# Shaping a minibinder against a bacterial nucleotidyltransferase family protein

The target was a nucleotidyltransferase family protein from bacteria.

Target sequence: MITKQYVIKKLKEYKEVLKENFSIKQIGIFGSYAKDNFNDESDIDIYVEFDLDKISLDKYFALIEFLEKKFKRKVDIITKGGIQTIRIPEVKREIEESIKVL

Starting minibinder: SLREKIREIFQEAFKAAIERLKRLNPGISDEEIAEFEKELENAAIEFVNDFRKYNKAYGLIDSPEELREAADEMMDHANIDVLYRRKKR

Predicted complex (target, then binder):
Amino acid sequence: MITKQYVIKKLKEYKEVLKENFSIKQIGIFGSYAKDNFNDESDIDIYVEFDLDKISLDKYFALIEFLEKKFKRKVDIITKGGIQTIRIPEVKREIEESIKVL
Amino acid sequence: SLREKIREIFQEAFKAAIERLKRLNPGISDEEIAEFEKELENAAIEFVNDFRKYNKAYGLIDSPEELREAADEMMDHANIDVLYRRKKR
Repeated sequence: MITKQYVIKKLKEYKEVLKENFSIKQIGIFGSYAKDNFNDESDIDIYVEFDLDKISLDKYFALIEFLEKKFKRKVDIITKGGIQTIRIPEVKREIEESIKVL
Repeated sequence: SLREKIREIFQEAFKAAIERLKRLNPGISDEEIAEFEKELENAAIEFVNDFRKYNKAYGLIDSPEELREAADEMMDHANIDVLYRRKKR
């Protein structure tokens, strides 16, 4: 079982790799893992703010591969930009309130 | 692989969008083109991220033709944003 504490620990350990290799300015968790409402089948919900001047589609795919390989679990990513496009205010607010930036 | 197919589709869509931008905006600067390219890349990342979630949840857009049509539509929205900024000047 992958715990919230394990995910947080690993993301903190990877912080410099994430910055240097995947053009990430901030990373965090959200959703079921952030709310301690998860099970063995839960995807890992990761919040990402990319450096938009440096990010590329290739780096995005590489990030997904890196995280899924490390956690051996599917990851769902929400980006800072993606949050801004959410049209249902209640959904946007719930996501924003669940984010824990590391 | 699906990753490689998506990448190729967006690369072709980027090229077409940039050529259309230049044709519709004679005299556009290299800096304006570079800004547009960054917007295209960022829009593509958001589209692919949403597509992964949608594809997982609801079944598949698994045709290269459908993916290309979706990519082209997304690029048209980004192109409109650049033109709008240019007009506000």

All structures and binding effects described here were predicted by a model, and experiments might tell a different story.

## Around the target's Leu57 and Asp58

The first variant put asparagine in place of the binder's Arg7, valine in place of Ile45 and tyrosine in place of Asp50. Arg7 had formed a salt bridge with target Asp58, Ile45 had rested on target Ile55, Ser56, Leu57 and Tyr60, and Asp50 had no lasting contact.

Put simply, the substitutions were predicted to make the binder stick more tightly, and this variant became the parent, the design on which further changes were made. Asn7 hydrogen-bonded to Asp58, Val45 traded Ile55 for target Phe50, and Tyr50 stayed unengaged. Binder Asn42 also gained a hydrogen bond to the backbone of target Leu52. The smaller valine may have let its helix settle better, though no substitution could be credited alone.

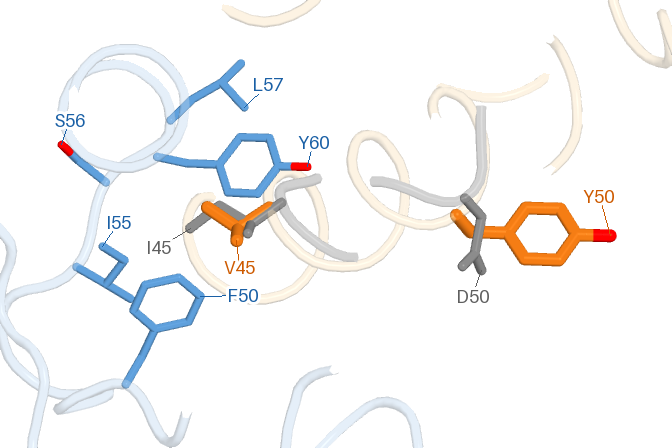
Valine in place of Ile45 and tyrosine in place of Asp50, with old side chains gray, new ones orange and target residues, including Phe50, Leu57 and Tyr60, blue. Dashes in these pictures mark polar contacts in a single prediction; the text follows the consensus of the predictions, so the two can differ.

Next came histidine in place of Asn7, the partner of target Asp58, and isoleucine in place of Phe14, which had no stable contact. The pair boosted predicted affinity and was carried forward. His7 kept the hydrogen bond while lying against target Leu57, Asp58 and Phe61, and binder Gln11 gained its own bond to Asp58. Ile14 made no lasting contact. A ring that can both pack and hydrogen-bond plausibly suited this partly greasy, partly charged patch.

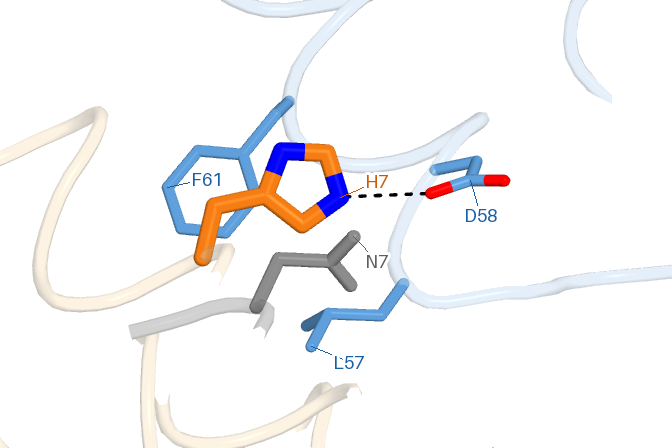
Histidine in place of Asn7, beside target Leu57, Asp58 and Phe61.

## Along the target's strand from Asp76 to Thr79

One variant combined valine in place of Asn42, alanine in place of Glu46 and tyrosine in place of Lys56. On the target, these residues had respectively bonded to the Leu52 backbone, bonded to Thr79 and paired with Asp43. Swapping in the trio left a far weaker predicted binder, so the parent stayed. Val42 still touched Leu52 and Ala46 touched target Gly81, but Tyr56 found no partner. Losing those polar links together probably outweighed the new strand contacts made by binder Asn49.

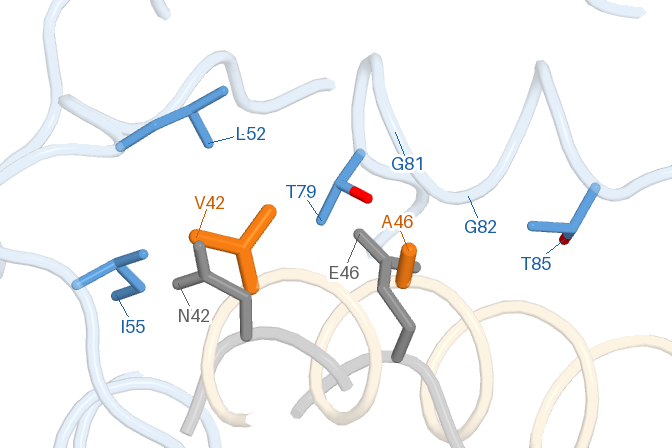
Alanine in place of Glu46 and valine in place of Asn42, near target Leu52, Thr79 and Gly81.

Binder Asn49 had hydrogen-bonded to target Tyr60 and the Ile77 backbone, while Lys53 had paired with target Asp76. With tyrosine in place of Asn49 and asparagine in place of Lys53, the modelled complex seemed more loosely bound, and both were dropped. Tyr49 spread across target Phe30, Asp76, Ile77, Ile78 and Ile95 without the old hydrogen bonds, and Asn53 only grazed Asp76. Broader packing apparently did not repay the lost polar interactions.

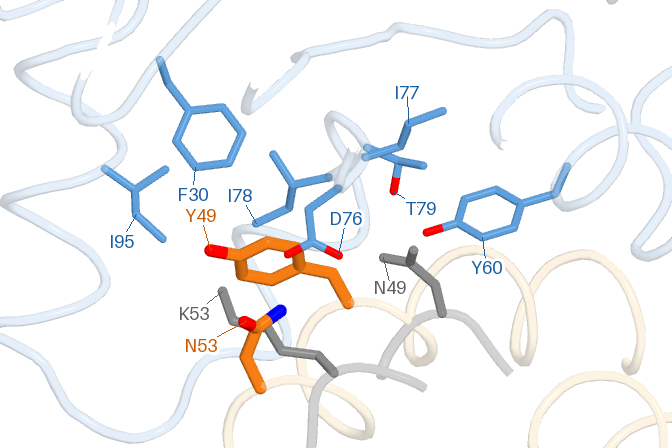
Tyrosine in place of Asn49 and asparagine in place of Lys53, near target Phe30, Tyr60, Asp76 and Ile77.

Another variant put serine in place of the same Asn49, plus tyrosine in place of Arg3, which had touched target Phe61 and paired with Glu68. In short, the binder was expected to stick more tightly, and this became the parent.

Tyr3 had no lasting contact. Ser49 nestled against target Tyr60 and Ile78 and hydrogen-bonded to both the backbone and side chain of Thr79, which binder Glu46 released. Binder Tyr50, Arg52 and Lys53 gained contacts with target Ile86, Asp76 and Phe30, respectively. A small hydroxyl side chain may have let the helix sit closer, although serine was never tested alone.

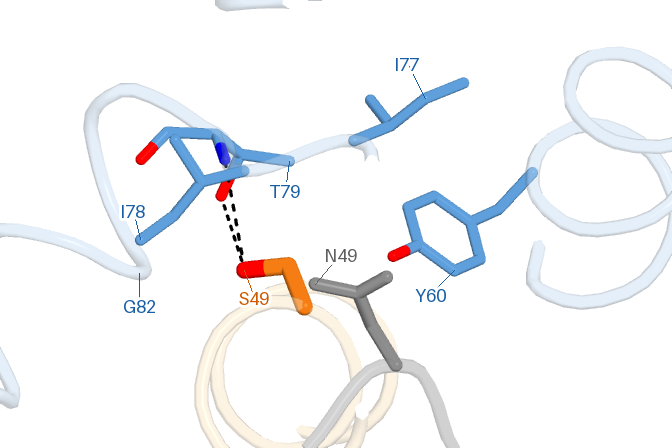
Serine in place of Asn49, among target Tyr60, Ile77, Ile78 and Thr79.

## The target's Leu57 to Ile64 helix and the loop before it

Aspartate in place of Gln11 came with tyrosine in place of Arg52. Gln11 had bonded to target Asp58, and Arg52 had lain across target Phe61 and Ile64 while pairing with Asp76. The substitutions severely compromised predicted affinity and were not kept. Asp11 set a negative charge beside Asp58, and Tyr52 merely brushed target Tyr60 and Asp76. Both repulsion and the loss of arginine's contacts were likely costs.

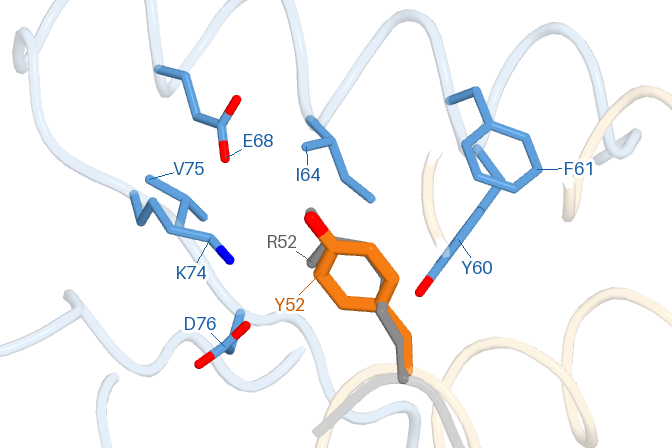
Tyrosine in place of Arg52, near target Tyr60, Phe61, Ile64 and Asp76.

Binder Glu41 had rested on target Ser56 and hydrogen-bonded to the Leu57 backbone. Swapping in histidine in place of Glu41 gave a stronger predicted binder, which became the parent. His41 made the same contacts, so they did not explain the gain, even though this substitution stood alone. Removing a negative charge near target Asp58 was one possible benefit.

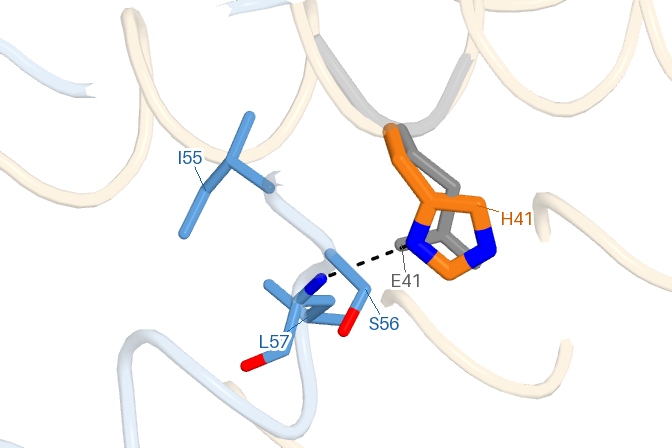
Histidine in place of Glu41, beside target Ile55, Ser56 and Leu57.

The next variant had arginine in place of Tyr3, aspartate in place of Lys15 and glutamine in place of Asn42. Of the old residues, only Asn42 had held the target, at Leu52. With these changes, the modelled complex seemed much more loosely bound, and the parent stood. Arg3 regained target Phe61 and Glu68, and Asp15 stayed unengaged. Gln42 touched Leu52 but lost the backbone hydrogen bond, and binder Gln11 let go of target Asp58. Glutamine may have been too long for the bond asparagine made.

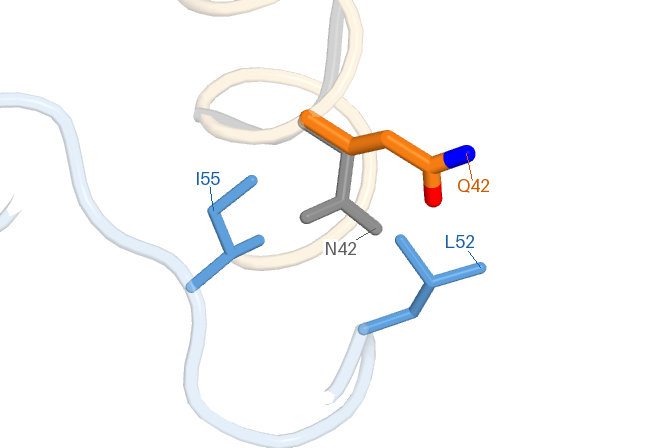
Glutamine in place of Asn42, beside target Leu52 and Ile55.

## Either end of the target's strand

Lysine in place of Gln11 was paired with tyrosine in place of Lys53. Gln11 had bonded to target Asp58, while Lys53 had leaned on target Phe30 and formed salt bridges with Asp45 and Asp76. Put simply, the binder was predicted to stick less tightly, and neither change was kept. Lys11 hardly reached Asp58 despite its opposite charge. Tyr53 lay against target Phe30 and Ile95, but a neutral ring was probably a poor exchange for lysine beside those aspartates.

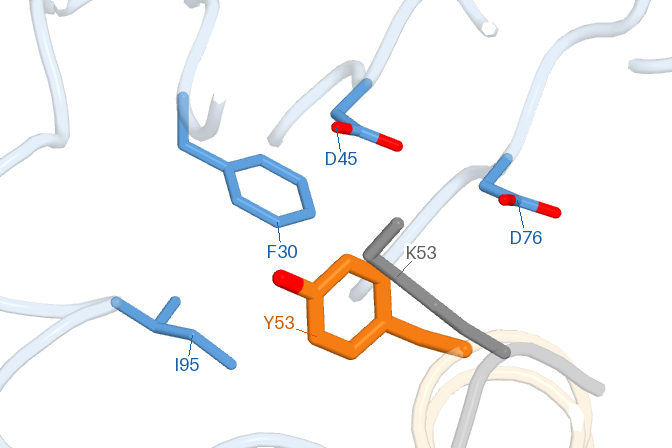
Tyrosine in place of Lys53, among target Phe30, Asp45, Asp76 and Ile95.

Then came arginine in place of Glu8, which had no stable contact, and aspartate in place of Glu46, which had touched target Gly81. The substitutions left predicted affinity about the same, and the parent was retained. Arg8 found no partner, while Asp46 added a hydrogen bond to target Thr79 and contact with Gly82. With binder Ser49 already bonded to Thr79, another partner perhaps added little.

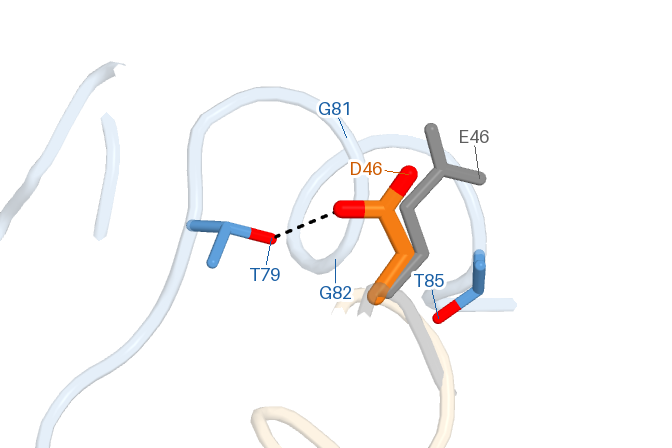
Aspartate in place of Glu46, near target Thr79, Gly81, Gly82 and Thr85.

## Against the target's Tyr60 and Phe61

Binder Val48 had sat on target Tyr60 and Phe61, near where Arg52 spanned Phe61, Ile64 and Asp76. Putting isoleucine in place of Val48 and histidine in place of Arg52 left a far weaker predicted binder, which was set aside. Ile48 kept valine's partners. His52 hydrogen-bonded to Asp76 but gave up the salt bridge and the packing, suggesting that histidine lacked the reach and charge for this site.

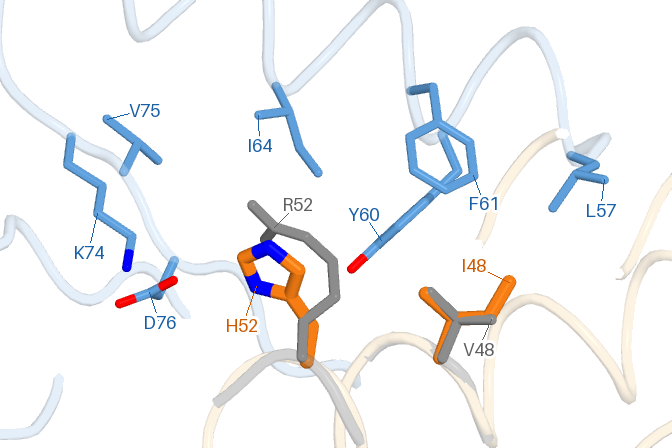
Histidine in place of Arg52 and isoleucine in place of Val48, near target Tyr60, Phe61, Ile64 and Asp76.

Isoleucine in place of Val48 appeared again, now with isoleucine in place of Phe10, which had only grazed target Leu57. With this pair, the modelled complex seemed far more loosely bound, and the parent stayed. Ile48 still met Tyr60 and Phe61, and Ile10 rested on Leu57. However, binder His7, Val45 and Arg52 lost packing against target Asp58, Leu57 and Phe61, respectively. Reshaping these hydrophobic side chains may have shifted how the binder's helices met the target.

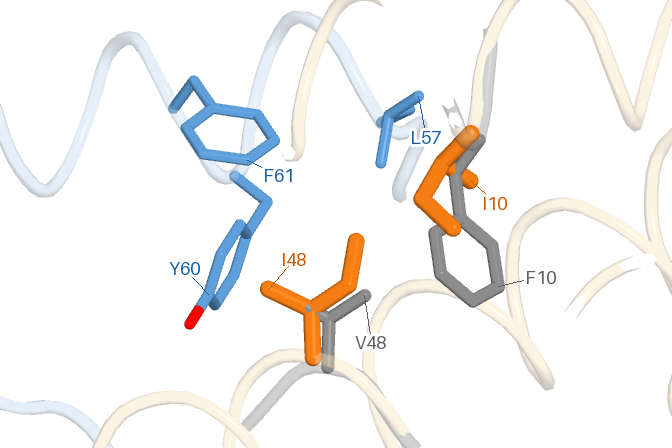
Isoleucine in place of both Val48 and Phe10, near target Leu57, Tyr60 and Phe61.

## The edges of the interface

One variant put leucine in place of Gln11, methionine in place of Lys38 and glutamine in place of Tyr54. On the target, Gln11 had bonded to Asp58, Lys38 had paired with Asp53, and Tyr54 had covered Val91 and Ile95. In short, the binder was expected to stick much less tightly, and the changes were dropped. Leu11 and Met38 touched target Leu57 and Asp53 without polar bonds, and Gln54 lost contact. Each new side chain arguably mismatched its surroundings, but their effects could not be separated.

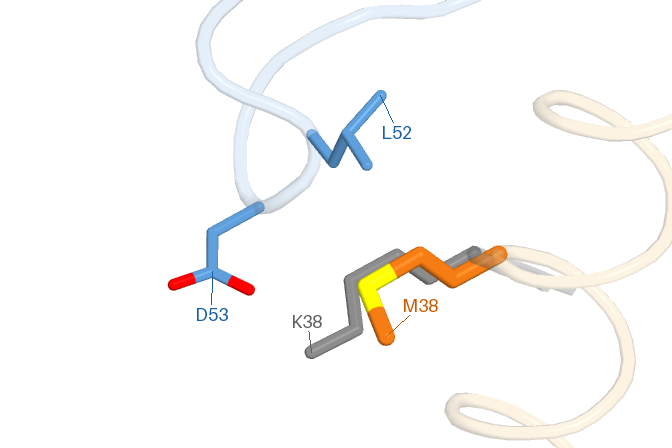
Methionine in place of Lys38, beside target Leu52 and Asp53.

Aspartate in place of Glu46, the neighbour of target Gly81, returned alongside asparagine in place of Lys88, which had no lasting contact. The pair spared predicted affinity without clearly improving it, so the parent remained. Asp46 again bonded to target Thr79 and touched Gly81 and Gly82, while Asn88 stayed unengaged. Position 46 apparently accepted either acidic residue.

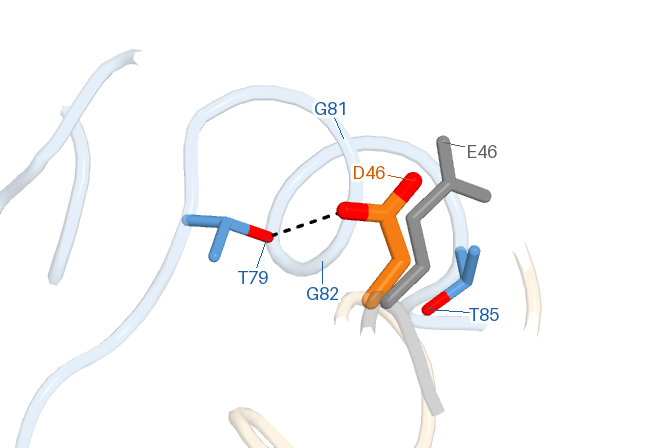
Aspartate in place of Glu46, with target Thr79, Gly81 and Gly82.

## Between the target's Phe61 and Asp76

Arginine in place of Tyr3 came with alanine in place of Lys38 and leucine in place of Arg52. Tyr3 had been unengaged, whereas Lys38 and Arg52 had formed salt bridges with target Asp53 and Asp76. Swapping in all three produced a far weaker predicted binder, which was not kept. Arg3 paired with target Glu68, Ala38 only skimmed target Leu52, and the new leucine rested on target Tyr60. The regained salt bridge apparently could not offset those lost, and binder Asn42 and Ser49 also lost their bonds to the target backbone.

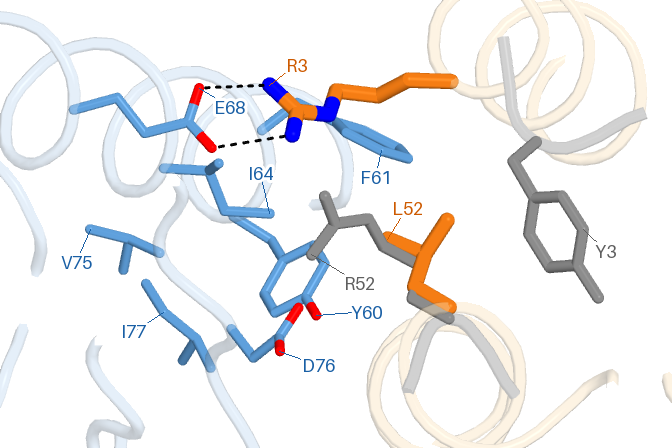
Leucine in place of Arg52 and arginine in place of Tyr3, near target Tyr60, Phe61, Glu68 and Asp76.

Leucine in place of Arg52 was also combined with aspartate in place of Glu46 and arginine in place of Tyr58. On the target, Arg52 had spanned Phe61, Ile64 and Asp76, Glu46 had touched Gly81, and Tyr58 had covered Ile88 and Val91. With these substitutions, the modelled complex seemed far more loosely bound, and the parent stood. Asp46 bonded to target Thr79 as before, but the leucine scarcely reached target Tyr60 and Phe61, and Arg58 found no partner. Since Asp46 had been tolerated earlier, the other two were the likelier causes.

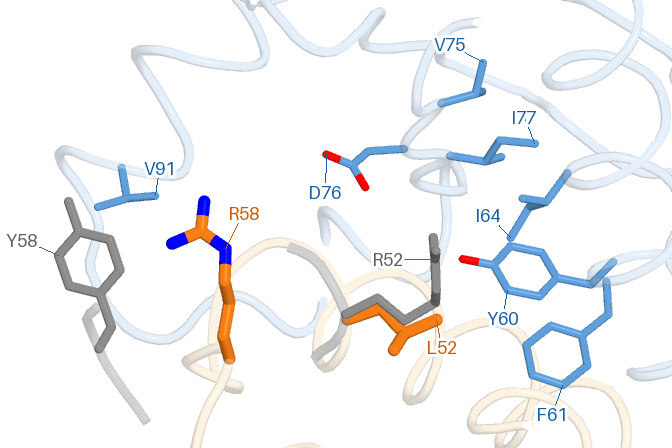
Leucine in place of Arg52 and arginine in place of Tyr58, near target Tyr60, Phe61, Asp76 and Val91.

## The whole interface

The best design was the parent that emerged when histidine replaced Glu41. It carried Tyr3, His7, Ile14, His41, Val45, Ser49 and Tyr50, and was predicted to bind far better than the start, with a confidently modelled interface.

Final minibinder: SLYEKIHEIFQEAIKAAIERLKRLNPGISDEEIAEFEKELHNAAVEFVSYFRKYNKAYGLIDSPEELREAADEMMDHANIDVLYRRKKR

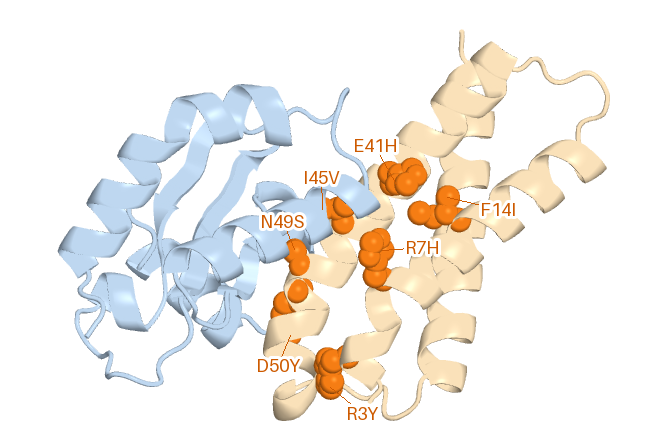
The final complex, with the target pale blue, the binder pale orange and side chains that differ from the start as orange spheres.

The predictions favored a binder whose second helix carried most of the interface. Compact Val45 and Val48 met the target's hydrophobic patch around Leu57, Tyr60 and Phe61, supported by Ile6 and His7 from the first helix. Tyr50, Tyr54 and Tyr58 covered another patch, formed by target Ile86, Ile88, Val91 and Ile95.

Around that packing, they favored polar side chains of suitable length: His7 and Gln11 for target Asp58, His41 and Asn42 for the target backbone at Leu57 and Leu52, and small Ser49 for target Thr79. Long, positive Lys38, Arg52 and Lys53 answered the target's Asp53, Asp76 and Asp45.

The clearest thing to avoid was replacing Arg52, since every variant that did so was predicted to bind far worse. The predictions also went against variants with bulk at position 49, isoleucine at 48, or replacements for Gln11, Lys38, Asn42, Lys53, Tyr54 or Tyr58. Those substitutions all came in combinations, so each one's share of the cost remained an inference.